Q: The starting design is a nanobody against a Bacteroidota protein containing a co-chaperone DjlA N-terminal domain.

Target sequence: MSQINFKQAVYAAMVAVAGEDEEVTKQEQRRVDTVFDHFMKLGDKEKKGVMDIWKAKQKDEFTKFVVSELKAYPKPDQMEAYMRIAQYINYAKNEYNQSSNVKLENGVDKARIEITKYWDRANVIKEQLDFTAIEYNAFIQKK

Starting nanobody: QVQLVESGGGLVQPGRSLRLSCAASGYSLSRFELAWYRQAPGKQRELVASITIGGKTDYADSVKGRFTISRDNGKNTVYLQMNSLKPEDTAVYYCNVQYLDYWGQGTQVTVSS

Modelled complex:
């Protein structure tokens, strides 16, 4: 039985990608809210409901919860959720690139490391959802 | 430094086969969905084939039944076997770790008499 609505599931998906080490920092939280509010609307109570679930679960458990909630919806909704994750990651990438603090260690810049981590987490979610890369690319081309 | 290097392209006659390789260095491919894209002159880059972490594959209709994507995580490499090549398959082929914005130079495939 679904514990949260679709918009909350999308919000939770962004939180699952943003959270690195058992917590979501104030900066990460602001970034999630900035990107989410651009495309969708949730009240503070609904966002708090998602964050209470995040705090109650280990990182892997929260990711599984997000996948389970999203799989209750048709493929187009699942692809919408994934597109919002992608938009979050692109926003984060742009913020890193504008910081002018890229320092290379061992041939890999810091922004590339962090963005790769976000895509790793996004891949874990996508792997378990009901759409393919071909279907997704067709979906985003209609937008 | 992370690099993706495509190889195995060339000039071939219609009906022949090629095998493309993409090796990554400085980064492990094992936790990512991998894909091959192609771009013909004057056209947008299109997704040709994808392979998930679990090995599930999917293909664009134009290549289904002729192309096979595979991965070898031990060699940090993704492959594209291209059989029954047609002039329409002429393009630069790129591998990509989905959806990272890192692209190599690609490898040219030309199918012509």
């Amino acid at each position: 039985m679904s514990q949260i609505n679709f918009k909350q599931a999308v919000y939770a998906a962004m939180v699952a990608v943003a959270g690195e080490d058992e917590e979501v920092t104030k900066q990460e939280q602001r970034r999630v809210d900035t990107v989410f509010d651009h495309f969708m609307k949730l009240g503070d109570k609904e966002k708090k409901g998602v964050m209470d679930i995040w705090k109650a679960k280990q990182k892997d458990e929260f990711t599984k919860f997000v996948v389970s909630e999203l799989k209750a919806y048709p493929k187009p909704d699942q692809m919408e959720a994934y597109m919002r994750i992608a938009q979050y990651i692109n926003y984060a990438k742009n913020e890193y690139n504008q910081s002018s603090n890229v320092k290379l260690e061992n041939g890999v810049d810091k922004a590339r490391i962090e963005i790769t981590k976000y895509w790793d987490r996004a891949n874990v979610i996508k792997e378990q959802l009901d759409f393919t890369a071909i279907e997704y690319n067709a979906f985003i081309q209609k937008k | 430094q992370v690099q993706l290097v495509e190889s195995g392209g060339g000039l071939v006659q219609p009906g022949r086969s090629l095998r493309l390789s993409c090796a990554a260095s400085g980064y492990s491919l094992s936790r990512f969905e991998l894909a091959w894209y192609r771009q013909a002159p004057g056209k947008q880059r299109e997704l040709v084939a994808s392979i998930t972490i679990g090995g599930k594959t999917d293909y664009a209709d134009s290549v289904k039944g002729r192309f096979t994507i595979s991965r070898d995580n031990g060699k940090n490499t993704v492959y594209l076997q291209m059989n029954s090549l047609k002039p329409e398959d002429t393009a630069v082929y790129y591998c990509n770790v989905q959806y990272l914005d890192y692209w190599g130079q690609g490898t040219q495939v030309t199918v012509s008499s």

How does it sit on the target?

A: It has no reliable predicted placement, so it offers no contacts to describe. All structures and outcomes here are computed, and none comes from an assay. Each candidate is compared with the baseline, the best design so far. Numbering runs sequentially along each chain, not by an antibody scheme.

Q: What comes of G54->A + Y102->G, in CDR2 and CDR3?

A: The pair is computed to be favorable and becomes the baseline. The nanobody now settles into a pose, with A54 grazing target E127 and G102 making no consistent contact. So little contact does not explain the gain.

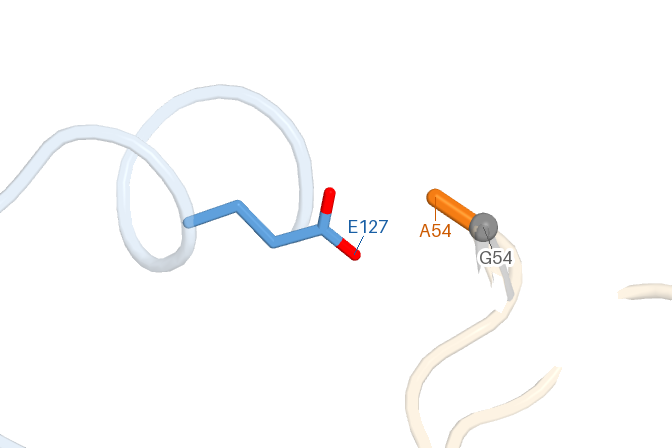
G54->A beside target E127, with the old side chain gray, the new one orange and the target blue. The close-ups each come from a single predicted structure, whose polar contacts are dashed; the text counts only contacts that most of the models share.

Q: And adding G26->R + Y99->L + G102->E, in CDR1 and CDR3?

A: This is computed to be favorable too, and all three carry forward. Where Y99 rests on target W119, L99 nestles against Y82, A86 and W119, and its backbone hydrogen-bonds to target N90. Position 102, previously unengaged, now forms salt bridges with target K93 and R112, while R26 gains only glancing contacts.

Binder L100 also meets target K93, and the backbone of binder D101 bonds to target N90. In exchange, binder D58 leaves target T132, and binder Q98 loses its packing on target W119 and bond to N123. Leucine plausibly suits the hydrophobic patch and glutamate the basic one, though neither is isolated.

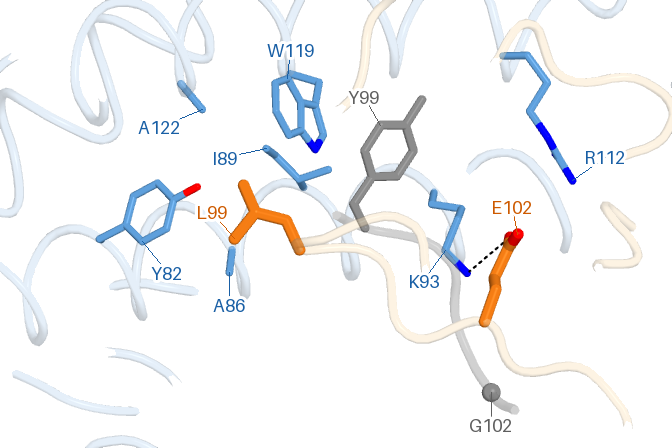
Y99->L + G102->E among target Y82, A86, K93, R112 and W119.

Q: How does Y27->V + R31->S fare in CDR1?

A: It is computed to be strongly unfavorable, with no dependable pose. In the baseline, Y27 lies against target R112 and hydrogen-bonds to it, while R31 contacts target T116 and pairs with D120. The shorter replacements probably cannot reach these partners, but either mutation could dominate.

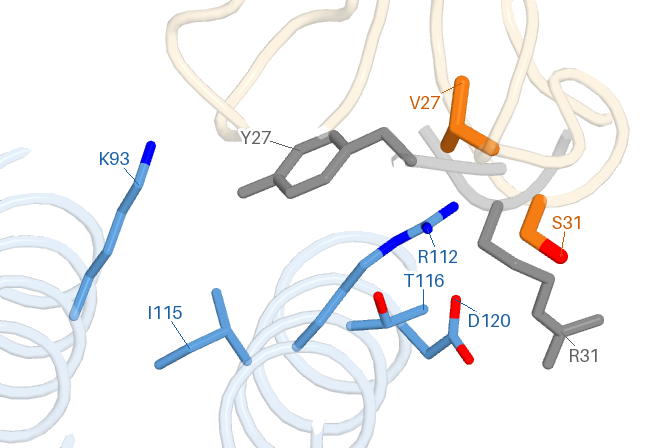
Y27->V + R31->S near target R112, T116 and D120.

Q: What about E33->F + S50->Y, in CDR1 and CDR2?

A: That candidate is computed to be very unfavorable and cannot be placed reliably. Baseline E33 sits against target W119, and S50 just brushes target A133. Two large rings may crowd this part of the interface.

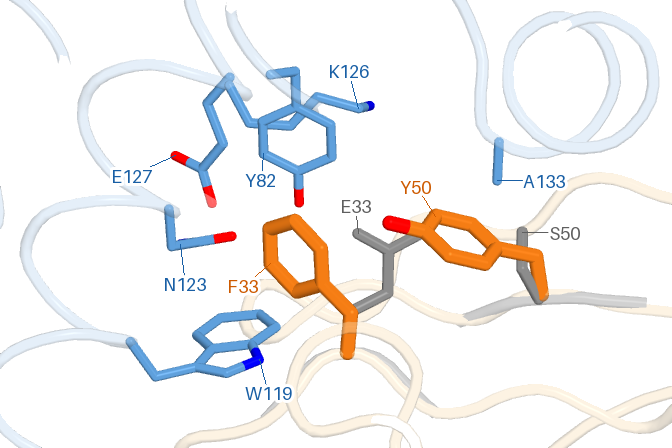
E33->F + S50->Y with target W119, N123 and A133.

Q: What follows from I53->T + Q98->N + L99->H, in CDR2 and CDR3?

A: A sharply unfavorable result is computed, and the pose shifts. Binder position 53 trades packing on target W119 and N123 for hydrogen bonds to E127. N98 leans on target W119, where Q98 makes a backbone bond. H99 only skims target A133, giving up leucine's hydrophobic patch, and both CDR3 backbone bonds to target N90 disappear. The new polar contacts apparently cannot repay these losses.

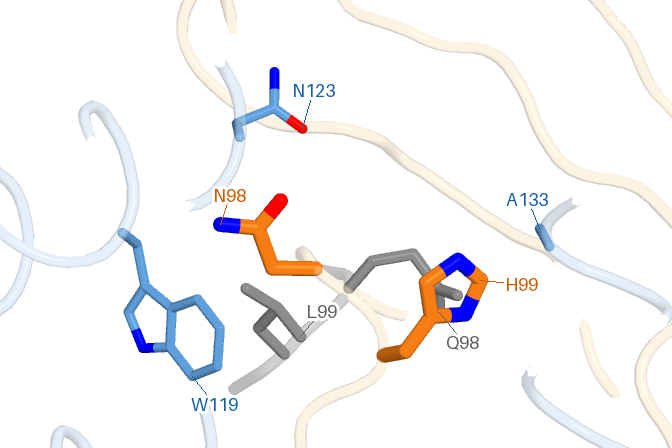
Q98->N + L99->H near target W119, N123 and A133.

Q: And I53->P + D101->N + E102->T, in the same loops?

A: Together they are computed to be highly unfavorable, leaving the placement uncertain. Baseline I53 covers target W119 and N123, D101 bonds to target N90, and E102 pairs with target K93 and R112. Removing both acids sacrifices charge complementarity, and proline may distort CDR2.

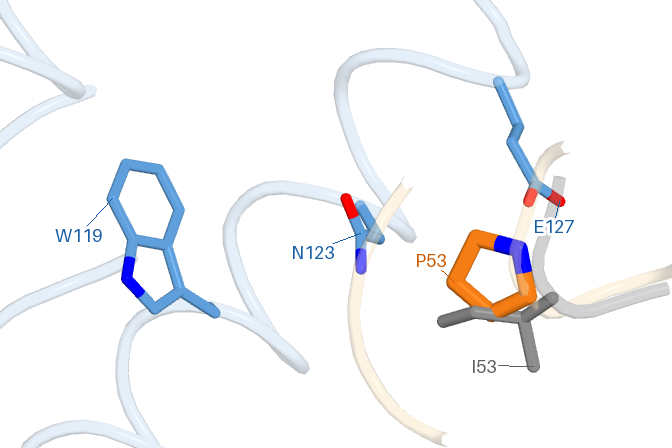
I53->P beside target W119, N123 and E127.

Q: What happens with L99->Q + D101->Q, both in CDR3?

A: The computed effect is strongly unfavorable, and no clear pose emerges. Glutamine is probably too polar for leucine's place against target Y82, A86 and W119. Binder D101 bonds to target N90 through its backbone, so any cost there may involve loop shape.

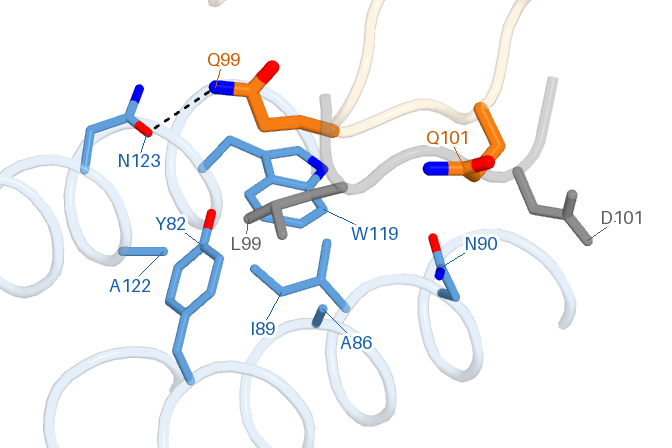
L99->Q + D101->Q among target Y82, A86, N90 and W119.

Q: How about R26->P + F32->Y in CDR1?

A: This pair is computed to be markedly unfavorable, without a settled pose. Baseline R26 only grazes target L104, D109 and R112, whereas F32 presses against target W119. Proline could strain the loop, or the added hydroxyl could fit poorly beside the tryptophan.

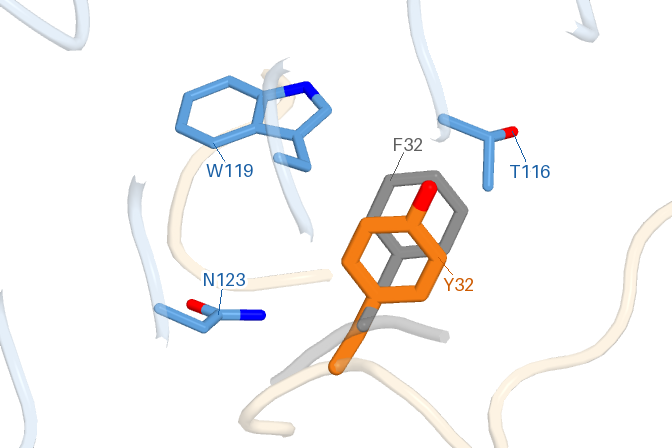
F32->Y beside target T116, W119 and N123.

Q: What does D58->Q + L99->Q do, in CDR2 and CDR3?

A: It is computed to be very unfavorable, and the nanobody has no convincing position. Baseline D58 contacts target I134, while L99 occupies the hydrophobic patch. Both candidates containing Q99 fare badly, which suggests a need for nonpolar packing there, although each carries another mutation.

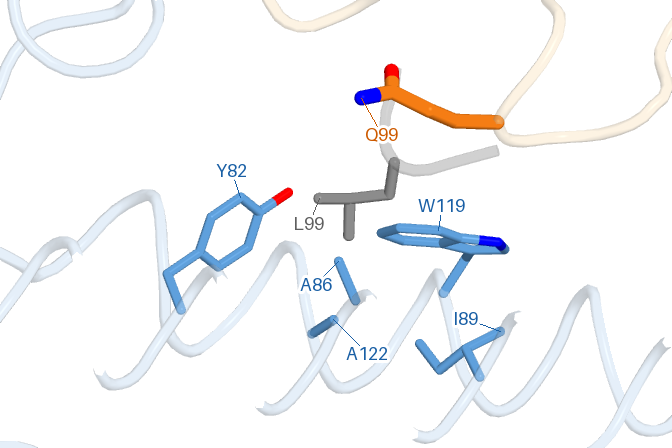
L99->Q among target Y82, A86, I89 and W119.

Q: And E33->D + L99->F, in CDR1 and CDR3?

A: Again the computed result is heavily unfavorable, with no trustworthy pose. Both original side chains touch target W119. Aspartate keeps the charge but shortens the reach, and phenylalanine stays hydrophobic but adds bulk, so shape may matter as much as chemical class.

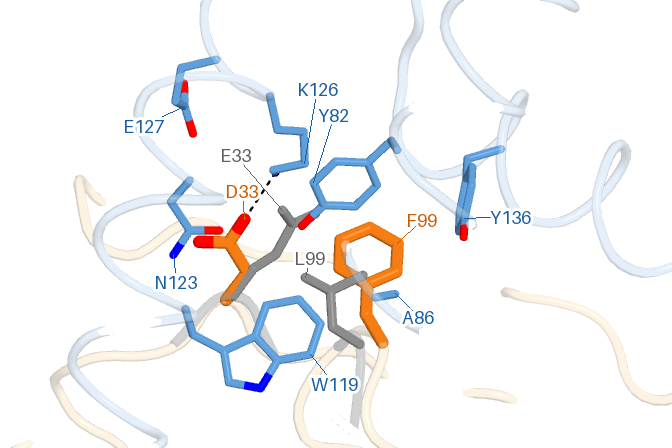
E33->D + L99->F near target Y82, A86, W119 and N123.

Q: What of Y59->F + D101->N + E102->R, in CDR2 and CDR3?

A: These are computed to be strongly unfavorable, and the pose becomes uncertain. Baseline Y59 hardly reaches target I134, and D101 bonds through its backbone to target N90. R102 would put a positive charge where glutamate pairs with target K93 and R112, making repulsion a plausible contributor.

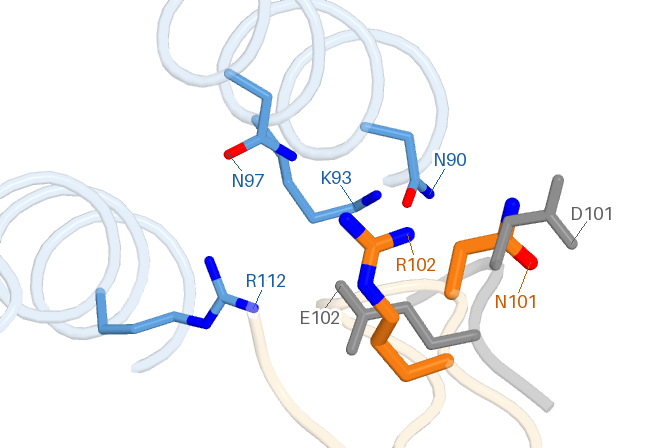
D101->N + E102->R with target N90, K93 and R112.

Q: How does R26->E + F32->W turn out in CDR1?

A: It is computed to be highly unfavorable, with no reliable placement. One mutation reverses a peripheral charge near target D109 and R112, and the other enlarges the ring against target W119. As with tyrosine, position 32 may lack room, but both candidates also alter binder R26.

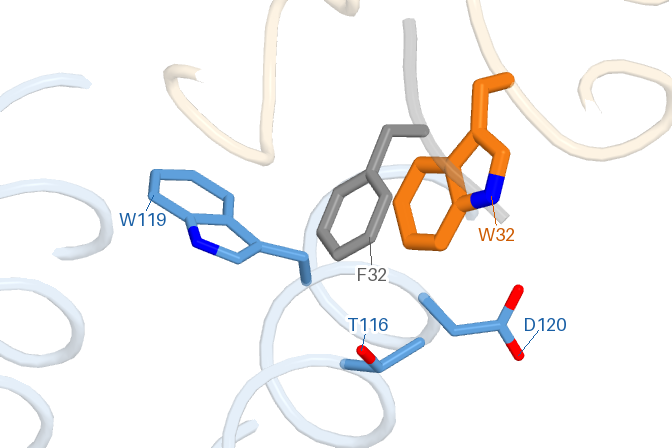
F32->W beside target T116, W119 and D120.

Q: What about E33->N + D58->E, in CDR1 and CDR2?

A: This candidate is computed to be strongly favorable and becomes the baseline. N33 keeps the packing against target W119 and adds a hydrogen bond to N123. Where D58 rests on target I134, E58 lies against T132 and A133 and hydrogen-bonds to the target backbone at A133 and I134. Those two residues begin a helix, where free backbone NH groups could welcome a longer acidic side chain. Binder L100 loses its contact with target K93. Either mutation, or both, could account for the gain.

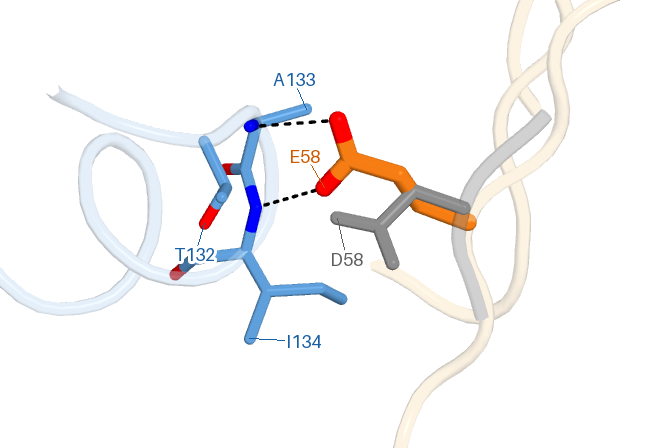
D58->E beside target T132, A133 and I134.

Q: From there, what does Y27->D + E58->R + Y59->K do in CDR1 and CDR2?

A: The trio is computed to be severely unfavorable and yields no clear pose. It removes the ring lying on target R112 and the light touch on I134. Arginine also cannot accept the backbone hydrogen bonds that binder E58 appears to receive.

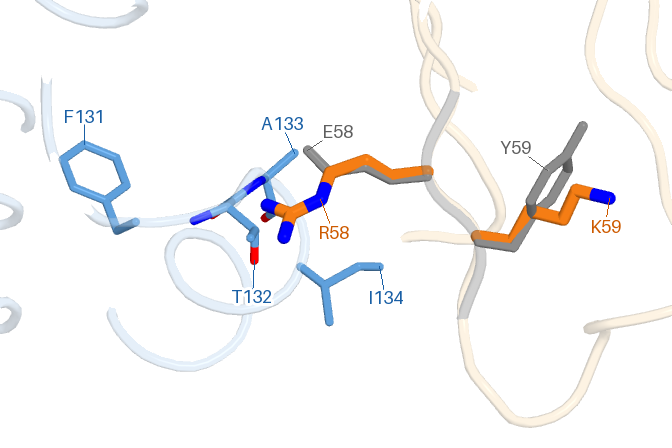
E58->R + Y59->K near target T132, A133 and I134.

Q: And R31->K + Y59->Q, in those same loops?

A: The change is computed to be about neutral, so the baseline stays. K31 loses arginine's salt bridge to target D120 and only brushes T116 and W119. Q59 grazes target I134 as tyrosine does, and binder E58 gains packing there. The salt bridge thus seems dispensable, unless that packing compensates.

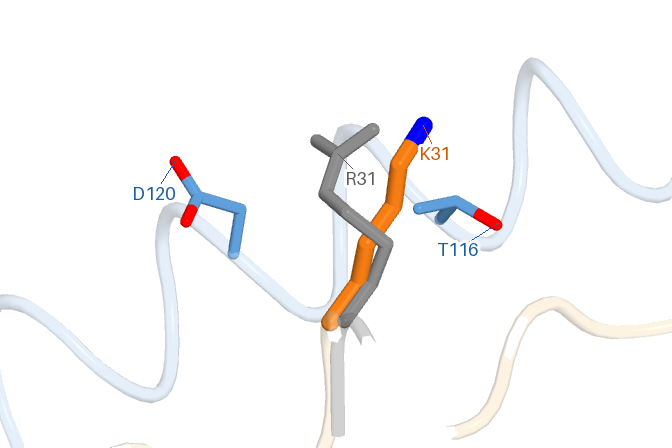
R31->K beside target T116 and D120.

Q: What comes of E58->T + L99->I, in CDR2 and CDR3?

A: It is computed to be strongly unfavorable, with the placement unresolved. Threonine lacks glutamate's charge and reach toward the target backbone at A133 and I134. Isoleucine branches closer to the main chain than leucine and may fit poorly against target Y82, A86, I89 and W119.

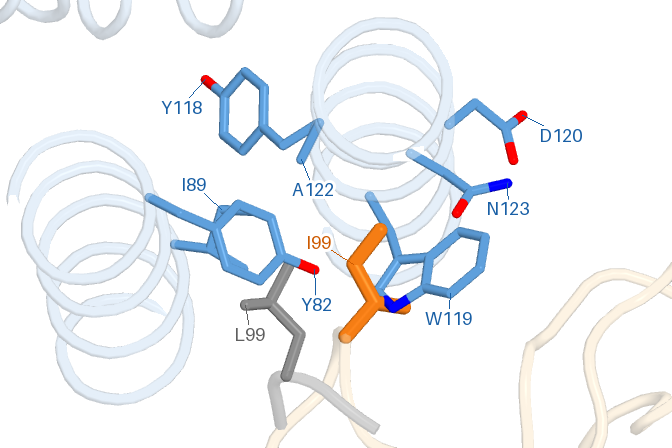
L99->I among target Y82, I89, W119 and A122.

Q: Which design is best overall?

A: The one carrying G26->R + E33->N + G54->A + D58->E + Y99->L + Y102->E. It is computed to be far more favorable than the start, with a confidently predicted interface.

Its sequence: QVQLVESGGGLVQPGRSLRLSCAASRYSLSRFNLAWYRQAPGKQRELVASITIAGKTEYADSVKGRFTISRDNGKNTVYLQMNSLKPEDTAVYYCNVQLLDEWGQGTQVTVSS

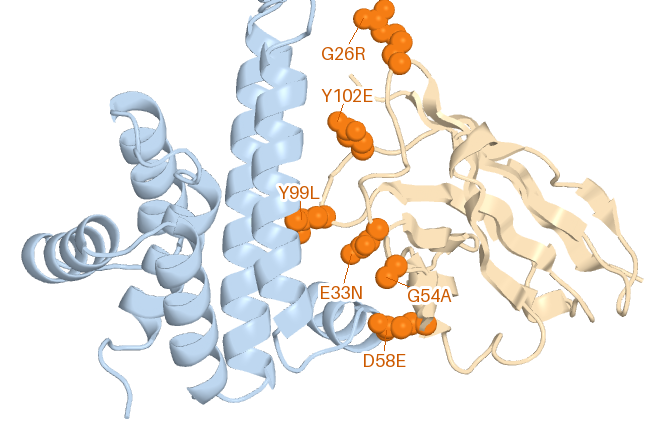
The whole final complex, with the target pale blue, the binder pale orange and side chains that differ from the start as orange spheres.

Q: What does this target want from a binder?

A: The predictions favor close packing around target W119, supplied by binder F32, N33, I53, L99 and L100. Leucine at 99 also reaches target Y82, A86 and I89, while the CDR3 backbone bonds to target N90 and W119.

Around that core, they favor an amide at binder 33 for target N123, glutamate at 58 for the target backbone at A133 and I134, an acid at 102 near target K93 and R112, and an aromatic ring at 27 against target R112. The binder's framework joins in, with L47 against target A133, I134 and N137, and the R45 backbone bonded to target Q141.

Binder positions 31 and 59 appear more tolerant. The predictions argue against polar or differently shaped residues at 99, larger rings at 32, an aromatic at 33, and losing the acids at 58 and 102. Because the mutations always come in groups, each preference remains an inference.